Designing a nanobody against ribosomal protein bS20

The target is small ribosomal subunit protein bS20 from an unclassified Candidatus Omnitrophota bacterium.

Target sequence: MPIKHAALKQIRKDRKRQERNQAVRSELKTLTKGLRALLSAQKLEEAKMLLQQLAKQYDHAVSKGIIHRNTASRHKSRLMRRLHQAATRSP

Starting nanobody (VHH) binder, numbered sequentially along the chain: QVQLQESGGGLVQPGGSLRLSCAASGGTSNINYASWVRQAPGEGREWVSSIFVSSGLTFYADSVKGRFTIARDNVKNTLYLLMDSLKSDDTAVYYCAKSDLDDGDTLRDHWGQGTQVTVSS

Computed backbone of the complex, before any changes:
Amino acid sequence: MPIKHAALKQIRKDRKRQERNQAVRSELKTLTKGLRALLSAQKLEEAKMLLQQLAKQYDHAVSKGIIHRNTASRHKSRLMRRLHQAATRSP
Amino acid sequence: QVQLQESGGGLVQPGGSLRLSCAASGGTSNINYASWVRQAPGEGREWVSSIFVSSGLTFYADSVKGRFTIARDNVKNTLYLLMDSLKSDDTAVYYCAKSDLDDGDTLRDHWGQGTQVTVSS
């Protein structure tokens, strides 16, 4: 069945948005993995700076409707807790 | 075996500029993290700047923010540190470091031999 031109245009817009949203989620996952590795290596100053950037990216993802506000808050709180725990284990 | 070699250090007056280079060989895991770290005489190691290779994100210690720029050339696998508005307390040996994740998600650090930067009037 042929699809009307307007319907094809909408399909392309939806796919493009999905690709951008997936790229944002993938970057959040990669940076989170980096943060955990920095914390395990006790690179606390670097981990603190990465956490600040990661928090900004969660906020941007919320503003673009990619991630729900409550989800972003939960992730940021969990990551901050990990940083505090790593800092209290430092000799 | 990864080998890192810094270059571009030297003697410069306050307010001057230098560009450090770090040549590296070899590829690594999915996450590449490259850093500049410095050590002044009688002091411990001080983190200066980092870049996540895959994302291009850059980070700076407060002491160098706005004066230093970290950059990377993907083709040459070379890390740079552009240092502007140099101060006497920037005097240190500057090391580049490359940190890669192994299969167990543990960072493996590789260090260069260092290059001396001296800022004096």
């Amino acid at each position: 069945m042929p699809i009307k031109h307007a319907a094809l245009k909408q399909i392309r817009k939806d796919r493009k948005r999905q690709e951008r949203n997936q790229a944002v989620r993938s970057e959040l996952k990669t940076l989170t993995k980096g943060l955990r590795a920095l914390l395990s290596a006790q690179k606390l100053e670097e981990a603190k700076m990465l956490l600040q950037q990661l928090a900004k990216q969660y906020d941007h993802a919320v503003s673009k409707g990619i991630i729900h506000r409550n989800t972003a808050s939960r992730h940021k709180s969990r990551l901050m807790r990990r940083l505090h725990q790593a800092a209290t284990r430092s000799p | 075996q990864v080998q890192l070699q810094e270059s571009g250090g030297g003697l410069v007056q306050p307010g001057g500029s230098l560009r450090l280079s770090c040549a590296a060989s070899g590829g690594t895991s999915n996450i590449n993290y490259a850093s500049w770290v410095r050590q002044a005489p009688g002091e411990g190691r001080e983190w200066v700047s980092s870049i996540f290779v895959s994302s291009g994100l850059t980070f700076y210690a407060d002491s160098v923010k706005g004066r230093f720029t970290i950059a990377r050339d993907n083709v040459k696998n070379t890390l740079y540190l552009l240092m502007d508005s140099l101060k006497s307390d920037d005097t240190a040996v500057y090391y580049c470091a490359k940190s890669d994740l192994d299969d167990g998600d543990t960072l493996r650090d590789h260090w260069g031999q260092g290059t001396q930067v001296t800022v004096s009037s």

All structures and binding outcomes here are inferred by computation, not observed in experiments.

1. Is the binder mutant Y33L/L107I predicted to hold the target more firmly than the starting design does? Result: No, far less firmly. In CDR1, Y33 rests against target L38 and hydrogen-bonds to target E46, while L107 in CDR3 lies against target A37, L38 and K43. Leucine cannot make that hydrogen bond, but the mutant has no reliable pose and neither substitution can be blamed alone. The starting sequence remains the working design.

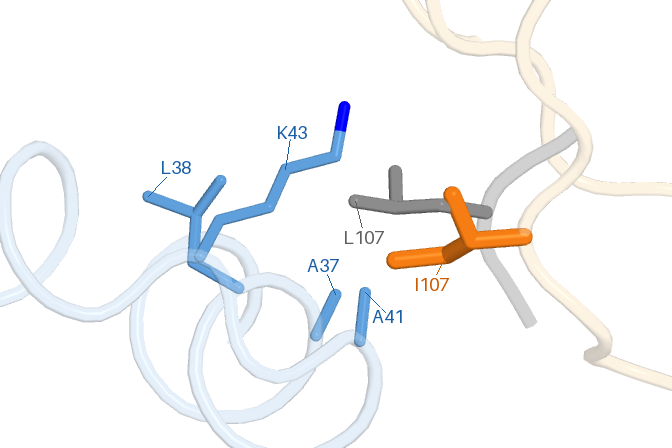
L107I overlaid on the earlier design's pose, with the old side chain gray, the new one orange, and target A37, L38, A41 and K43 blue. Dashes in these pictures mark polar contacts in a single prediction; the text counts only contacts that most of the models share.

2. Might the Y33M/S55K mutant be expected to bind the target more poorly? Result: No; binding should be similar. Methionine keeps the contact with target L38 but gives up the hydrogen bond to E46. In CDR2, lysine leans on target E27, which serine only grazes. A gain may offset a loss, or both may matter little. Neither substitution is kept.

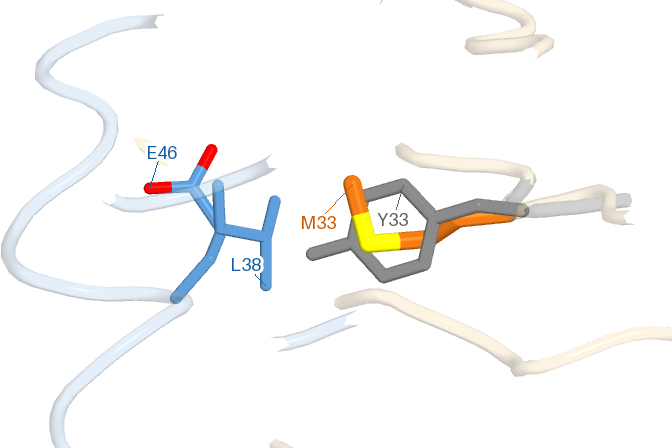
Y33M with target L38 and E46.

3. How does F52S/L101I fare in the predictions compared with the working design? Result: It fares far worse. The CDR2 ring of F52 sits against target G34 and L50, and L101 in CDR3 meets target K33. Serine would remove much of that nonpolar surface, though two substitutions and an uncertain pose leave the cause open. Both are dropped.

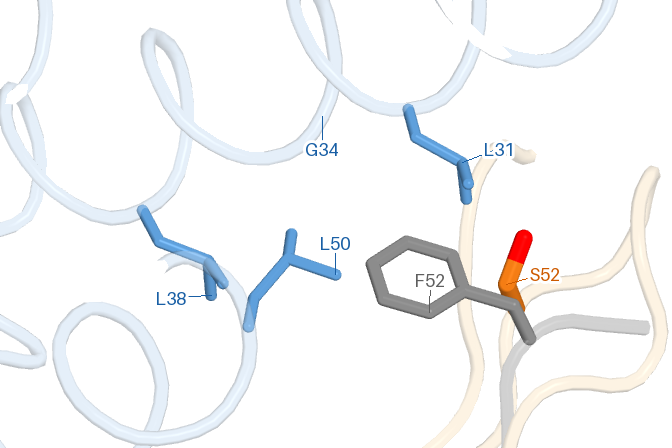
F52S with target L31, G34, L38 and L50.

4. How does L107V change modelled binding to the target? Result: It boosts binding. The shorter valine keeps target A37, lets go of L38 and K43, and meets A41. Binder L101 also gains target A37, while binder F59 trades target Q53 for E46. A compact nonpolar side chain plausibly suits the two helical alanines, although the adjustments elsewhere may contribute. This mutant becomes the working design.

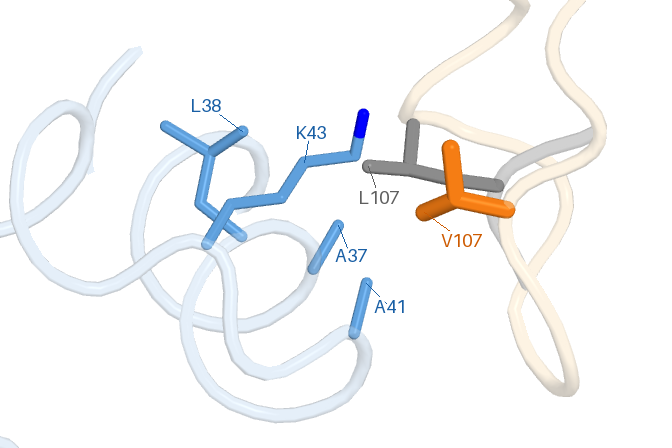
L107V with target A37, L38, A41 and K43.

5. What is the predicted binding outcome of D100E/L101I? Result: A reduction. Neither acid at CDR3 position 100 has a lasting target contact. In the working design, L101 spans target G34, A37 and L38, whereas isoleucine reaches only A37. Binder Y33 also switches its hydrogen bond from target E46 to K43. The smaller nonpolar patch is a plausible cause, but this pair alone cannot establish it. Neither substitution is kept.

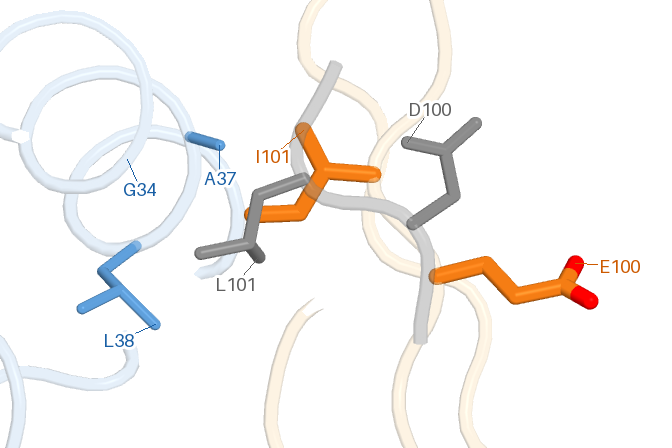
D100E/L101I with target G34, A37 and L38.

6. Does Y33R make this a weaker binder in the predictions? Result: Not weaker, just about equivalent. Arginine keeps target L38 and replaces the hydrogen bond to E46 with a salt bridge, and binder S50 gains a hydrogen bond to the same glutamate. However, the new positive charge lies near target K43, and binder F52 loses target L31. These effects may cancel, and the working design keeps Y33.

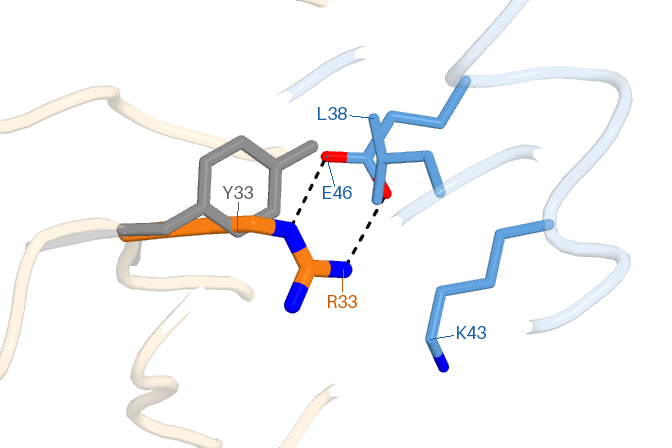
Y33R with target L38, K43 and E46.

7. Is L101I alone predicted to leave the target bound more firmly? Result: No, less firmly. Isoleucine again keeps target A37 but loses G34 and L38, and binder Y33 loses its hydrogen bond to target E46. A new salt bridge from binder D105 to target R36 apparently cannot compensate. The decline in mutant 5 therefore need not involve D100E, and branching next to the backbone seems to fit poorly here. L101 stays.

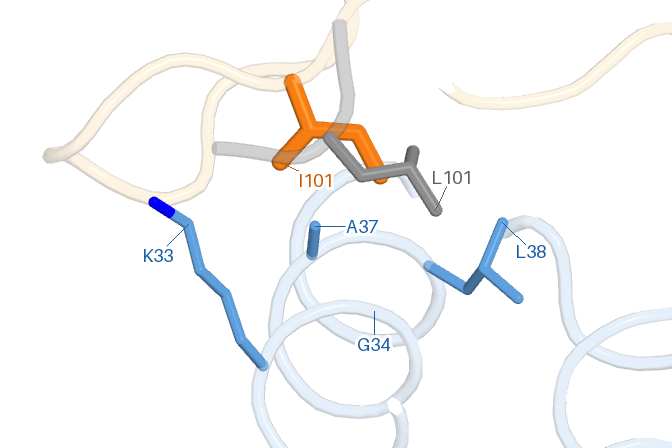
L101I with target K33, G34, A37 and L38.

8. Might L57V be expected to bind the target more poorly? Result: Yes, much poorer binding is expected. L57 in CDR2 bridges target L31 and Q53, both in helices. Valine is also nonpolar but may be too short to span them, an idea that cannot be checked because the mutant has no dependable placement. The working design keeps leucine.

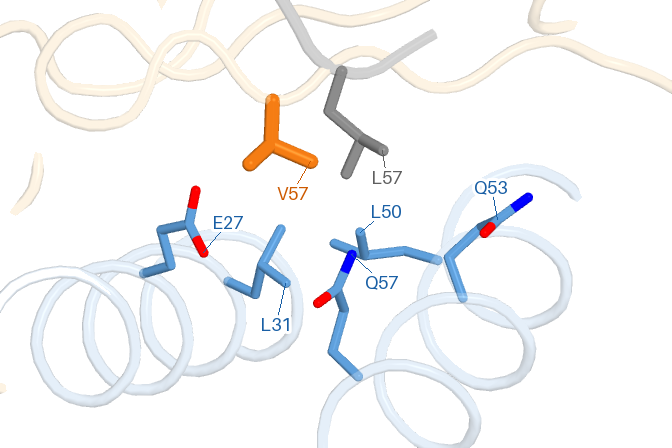
L57V with target E27, L31, L50, Q53 and Q57.

9. How is S35H/D105H predicted to fare against the target? Result: It fares far worse than the working design. S35 in CDR1 only brushes target E46, as D105 in CDR3 does target S40. A bulky histidine might crowd its surroundings, but such faint contacts do not explain the loss, and the mutant's pose is unresolved. Both substitutions are discarded.

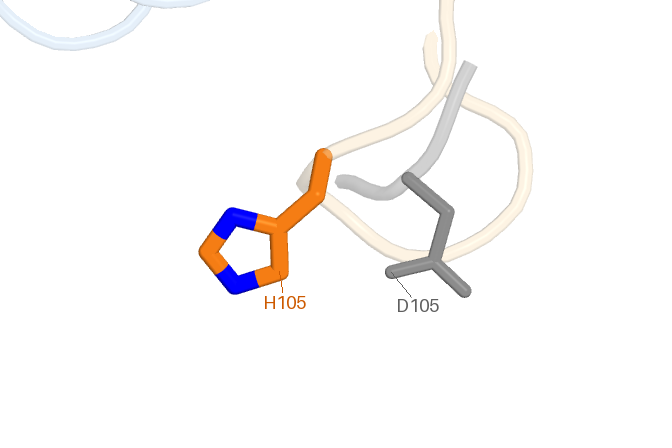
D105H overlaid on the earlier design's pose, with no target residue near enough to draw.

10. How does F59H change computed binding? Result: It erodes binding severely. F59 in CDR2 lies across target E46, M49 and L50. Histidine retains a ring but is smaller and more polar, probably a poor match for the methionine and leucine. No trustworthy pose emerges, and F59 stays.

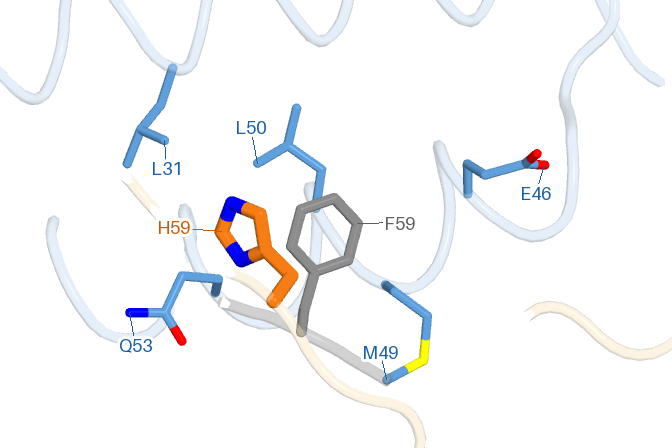
F59H with target L31, E46, M49, L50 and Q53.

11. What is the expected binding outcome of S55A/V107L? Result: No meaningful shift. Alanine, like serine, only skims the target near E27. Leucine adds target L38 and K43 to the A37 and A41 that valine touches, while binder L101 exchanges target G34 for K33. Wider contact at one position evidently need not improve the whole design. V107 and S55 stay.

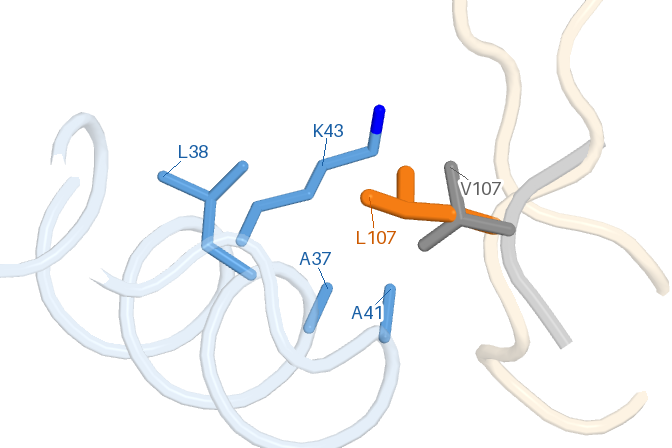
V107L with target A37, L38, A41 and K43.

12. Is S50H predicted to make this a weaker binder? Result: Yes, a much weaker one. S50 in CDR2 lies just within reach of target E46. Light contact need not mean spare room, and a histidine ring may not fit there, though the mutant yields no reliable structure to confirm it. The substitution is dropped.

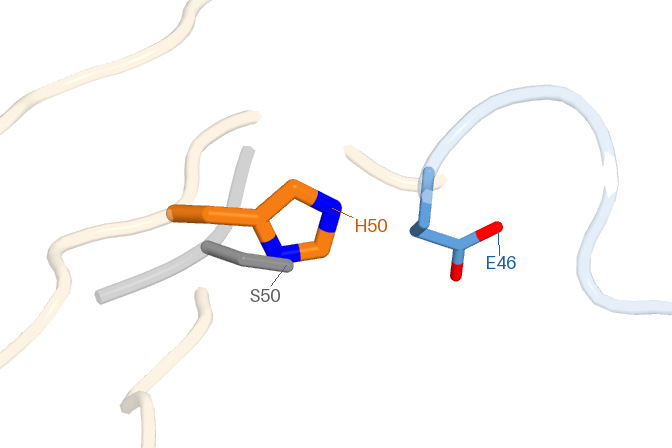
S50H with target E46.

13. Does S50T/L101I leave the target bound more firmly in the model? Result: No, far less firmly. Threonine adds a methyl group near target E46, and isoleucine replaces the leucine covering target G34, A37 and L38. The mutant cannot be placed with confidence. Since L101I alone costs less, S50T probably adds to the damage, again suggesting tight space. Neither is kept.

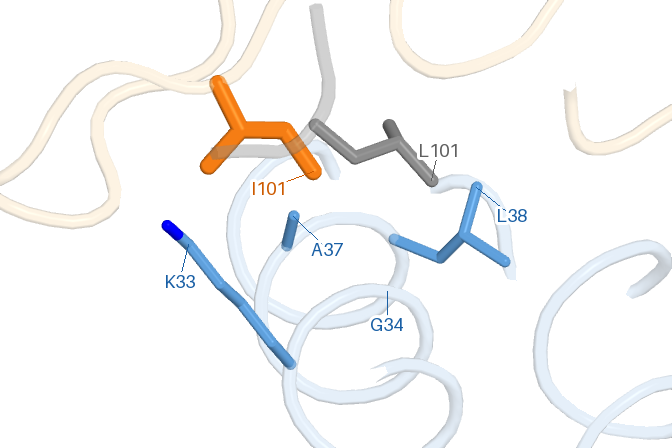
L101I with target K33, G34, A37 and L38.

14. Might the L57S mutant be expected to bind more poorly? Result: Yes, far poorer binding is expected. Small, polar serine replaces the leucine that touches target L31 and Q53, and no convincing pose remains. Together with L57V, this suggests that the position needs leucine's reach and shape. The working design is unchanged.

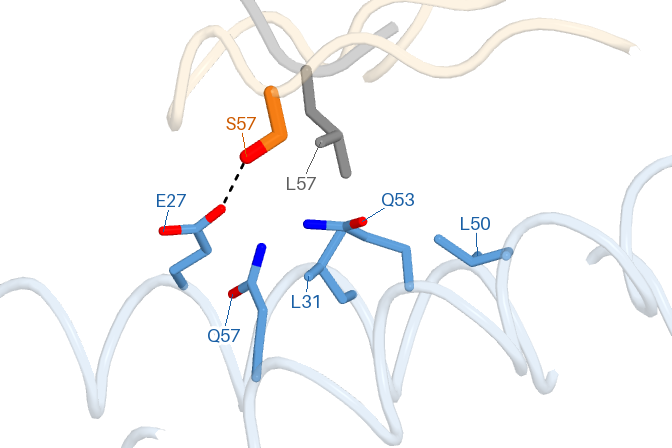
L57S with target E27, L31, L50, Q53 and Q57.

15. How does L101A/V107I fare in the predictions? Result: It fares far worse. Binder L101 and V107 together cover target G34, A37, L38 and A41. Alanine would strip away much of that cover, while isoleucine adds bulk beside the target's alanines. With no settled pose and neither substitution tested alone, their shares are unknown. Both are dropped.

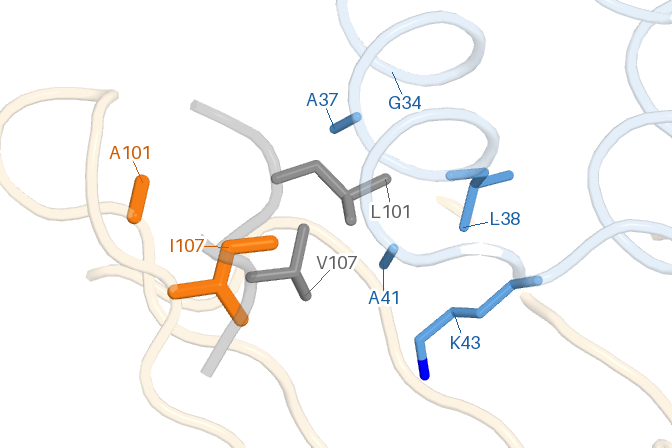
L101A/V107I overlaid on the earlier design's pose, with target G34, A37, L38, A41 and K43.

16. How is F59K/L101Q expected to change binding? Result: It erodes binding sharply. Both substitutions put polar groups where nonpolar side chains meet the target, F59 around M49 and L50, and L101 around A37 and L38. Burying such groups is generally costly, which may be why no clear binding arrangement is found. Neither is carried forward.

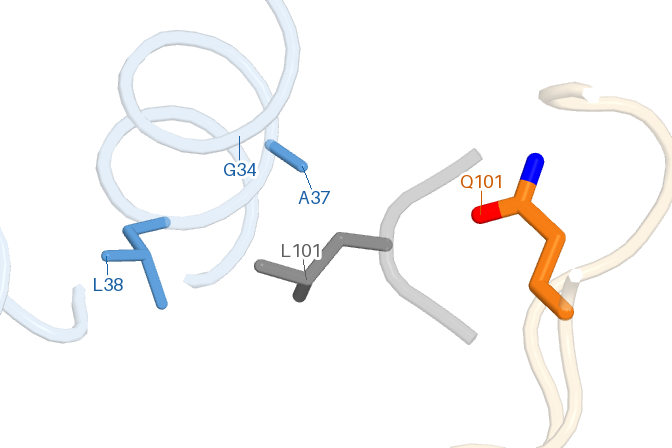
L101Q overlaid on the earlier design's pose, with target G34, A37 and L38.

17. What is the computed binding outcome of L57S/L101F? Result: A large reduction. The binder gives up one leucine facing target L31 and Q53 and another facing G34, A37 and L38, and its placement becomes uncertain. L57S alone causes a large loss, so this mutant says little about phenylalanine at 101. Both leucines stay.

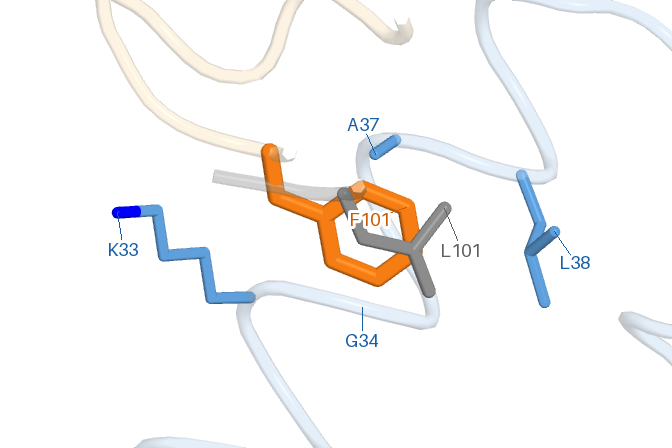
L101F with target K33, G34, A37 and L38.

18. Is Y33R/V107L predicted to make this a weaker binder? Result: Not weaker; stronger, in fact. Arginine keeps target L38 and forms a salt bridge where tyrosine hydrogen-bonds to target E46, and binder W47 and S50 both gain hydrogen bonds to that glutamate. Leucine retains target A37 and A41 and adds K43, although that lysine's charge remains close to binder R33. Y33R makes little difference alongside V107, so the two positions appear to depend on each other. This mutant becomes the working design.

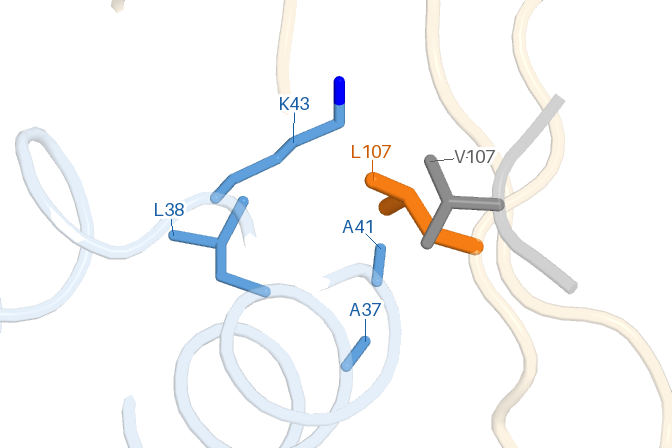
V107L with target A37, L38, A41 and K43.

19. Is L57F/G104D expected to hold the target more firmly than the working design does? Result: No, less firmly. Phenylalanine loses leucine's contacts with target L31 and Q53, and CDR3 position 104 has no persistent contact before or after. The binder shifts, losing hydrogen bonds from its W47 to target E46 and from its D62 to target E45. The larger ring may fit poorly, but an effect of G104D on the loop cannot be excluded. Neither is kept.

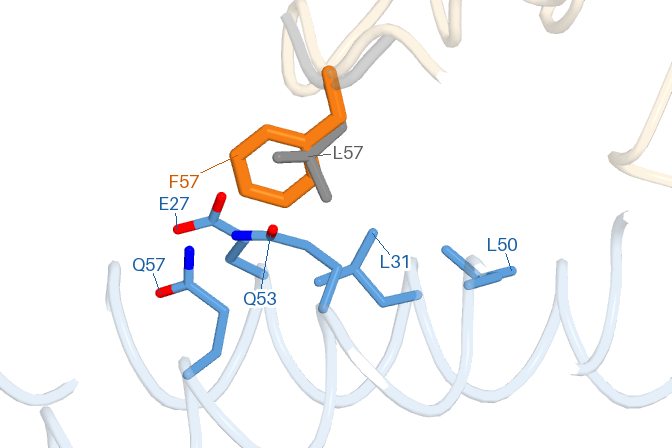
L57F with target E27, L31, L50, Q53 and Q57.

The best design overall is mutant 18. Because position 107 has returned to leucine, it differs from the start only by Y33R. It is predicted to bind far better than the starting design, with moderate confidence in the modelled interface.

Final sequence: QVQLQESGGGLVQPGGSLRLSCAASGGTSNINRASWVRQAPGEGREWVSSIFVSSGLTFYADSVKGRFTIARDNVKNTLYLLMDSLKSDDTAVYYCAKSDLDDGDTLRDHWGQGTQVTVSS

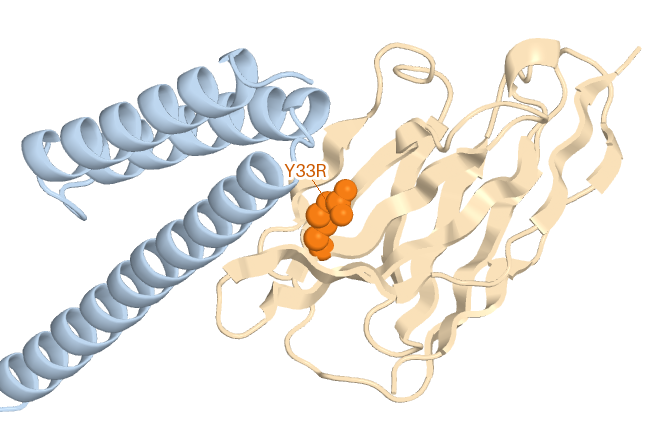
The final complex, with the target pale blue, the binder pale orange and the Y33R side chain as orange spheres.

The predictions favor a binder that surrounds target E46 with polar partners: a salt bridge from R33 and hydrogen bonds from S50 and framework residue W47. Arginine's advantage appears with leucine at 107, facing target A37, A41 and K43. With tyrosine at 33, the single change to valine at 107 is favorable, so these positions are best judged together.

Around that polar center, the predictions favor nonpolar side chains of particular shapes: F52 against target L31 and L50, L57 against target L31 and Q53, F59 against target M49, L50 and Q53, and L101 along the target helix bearing K33. Binder position 55, near target E27, seems more tolerant, though it is only varied in pairs.

The changes to avoid, on these predictions, are shortening binder L57, putting the more polar histidine in place of F59, swapping L101 for isoleucine and enlarging S50. Even a conservative exchange between nonpolar residues can cost predicted binding against this target.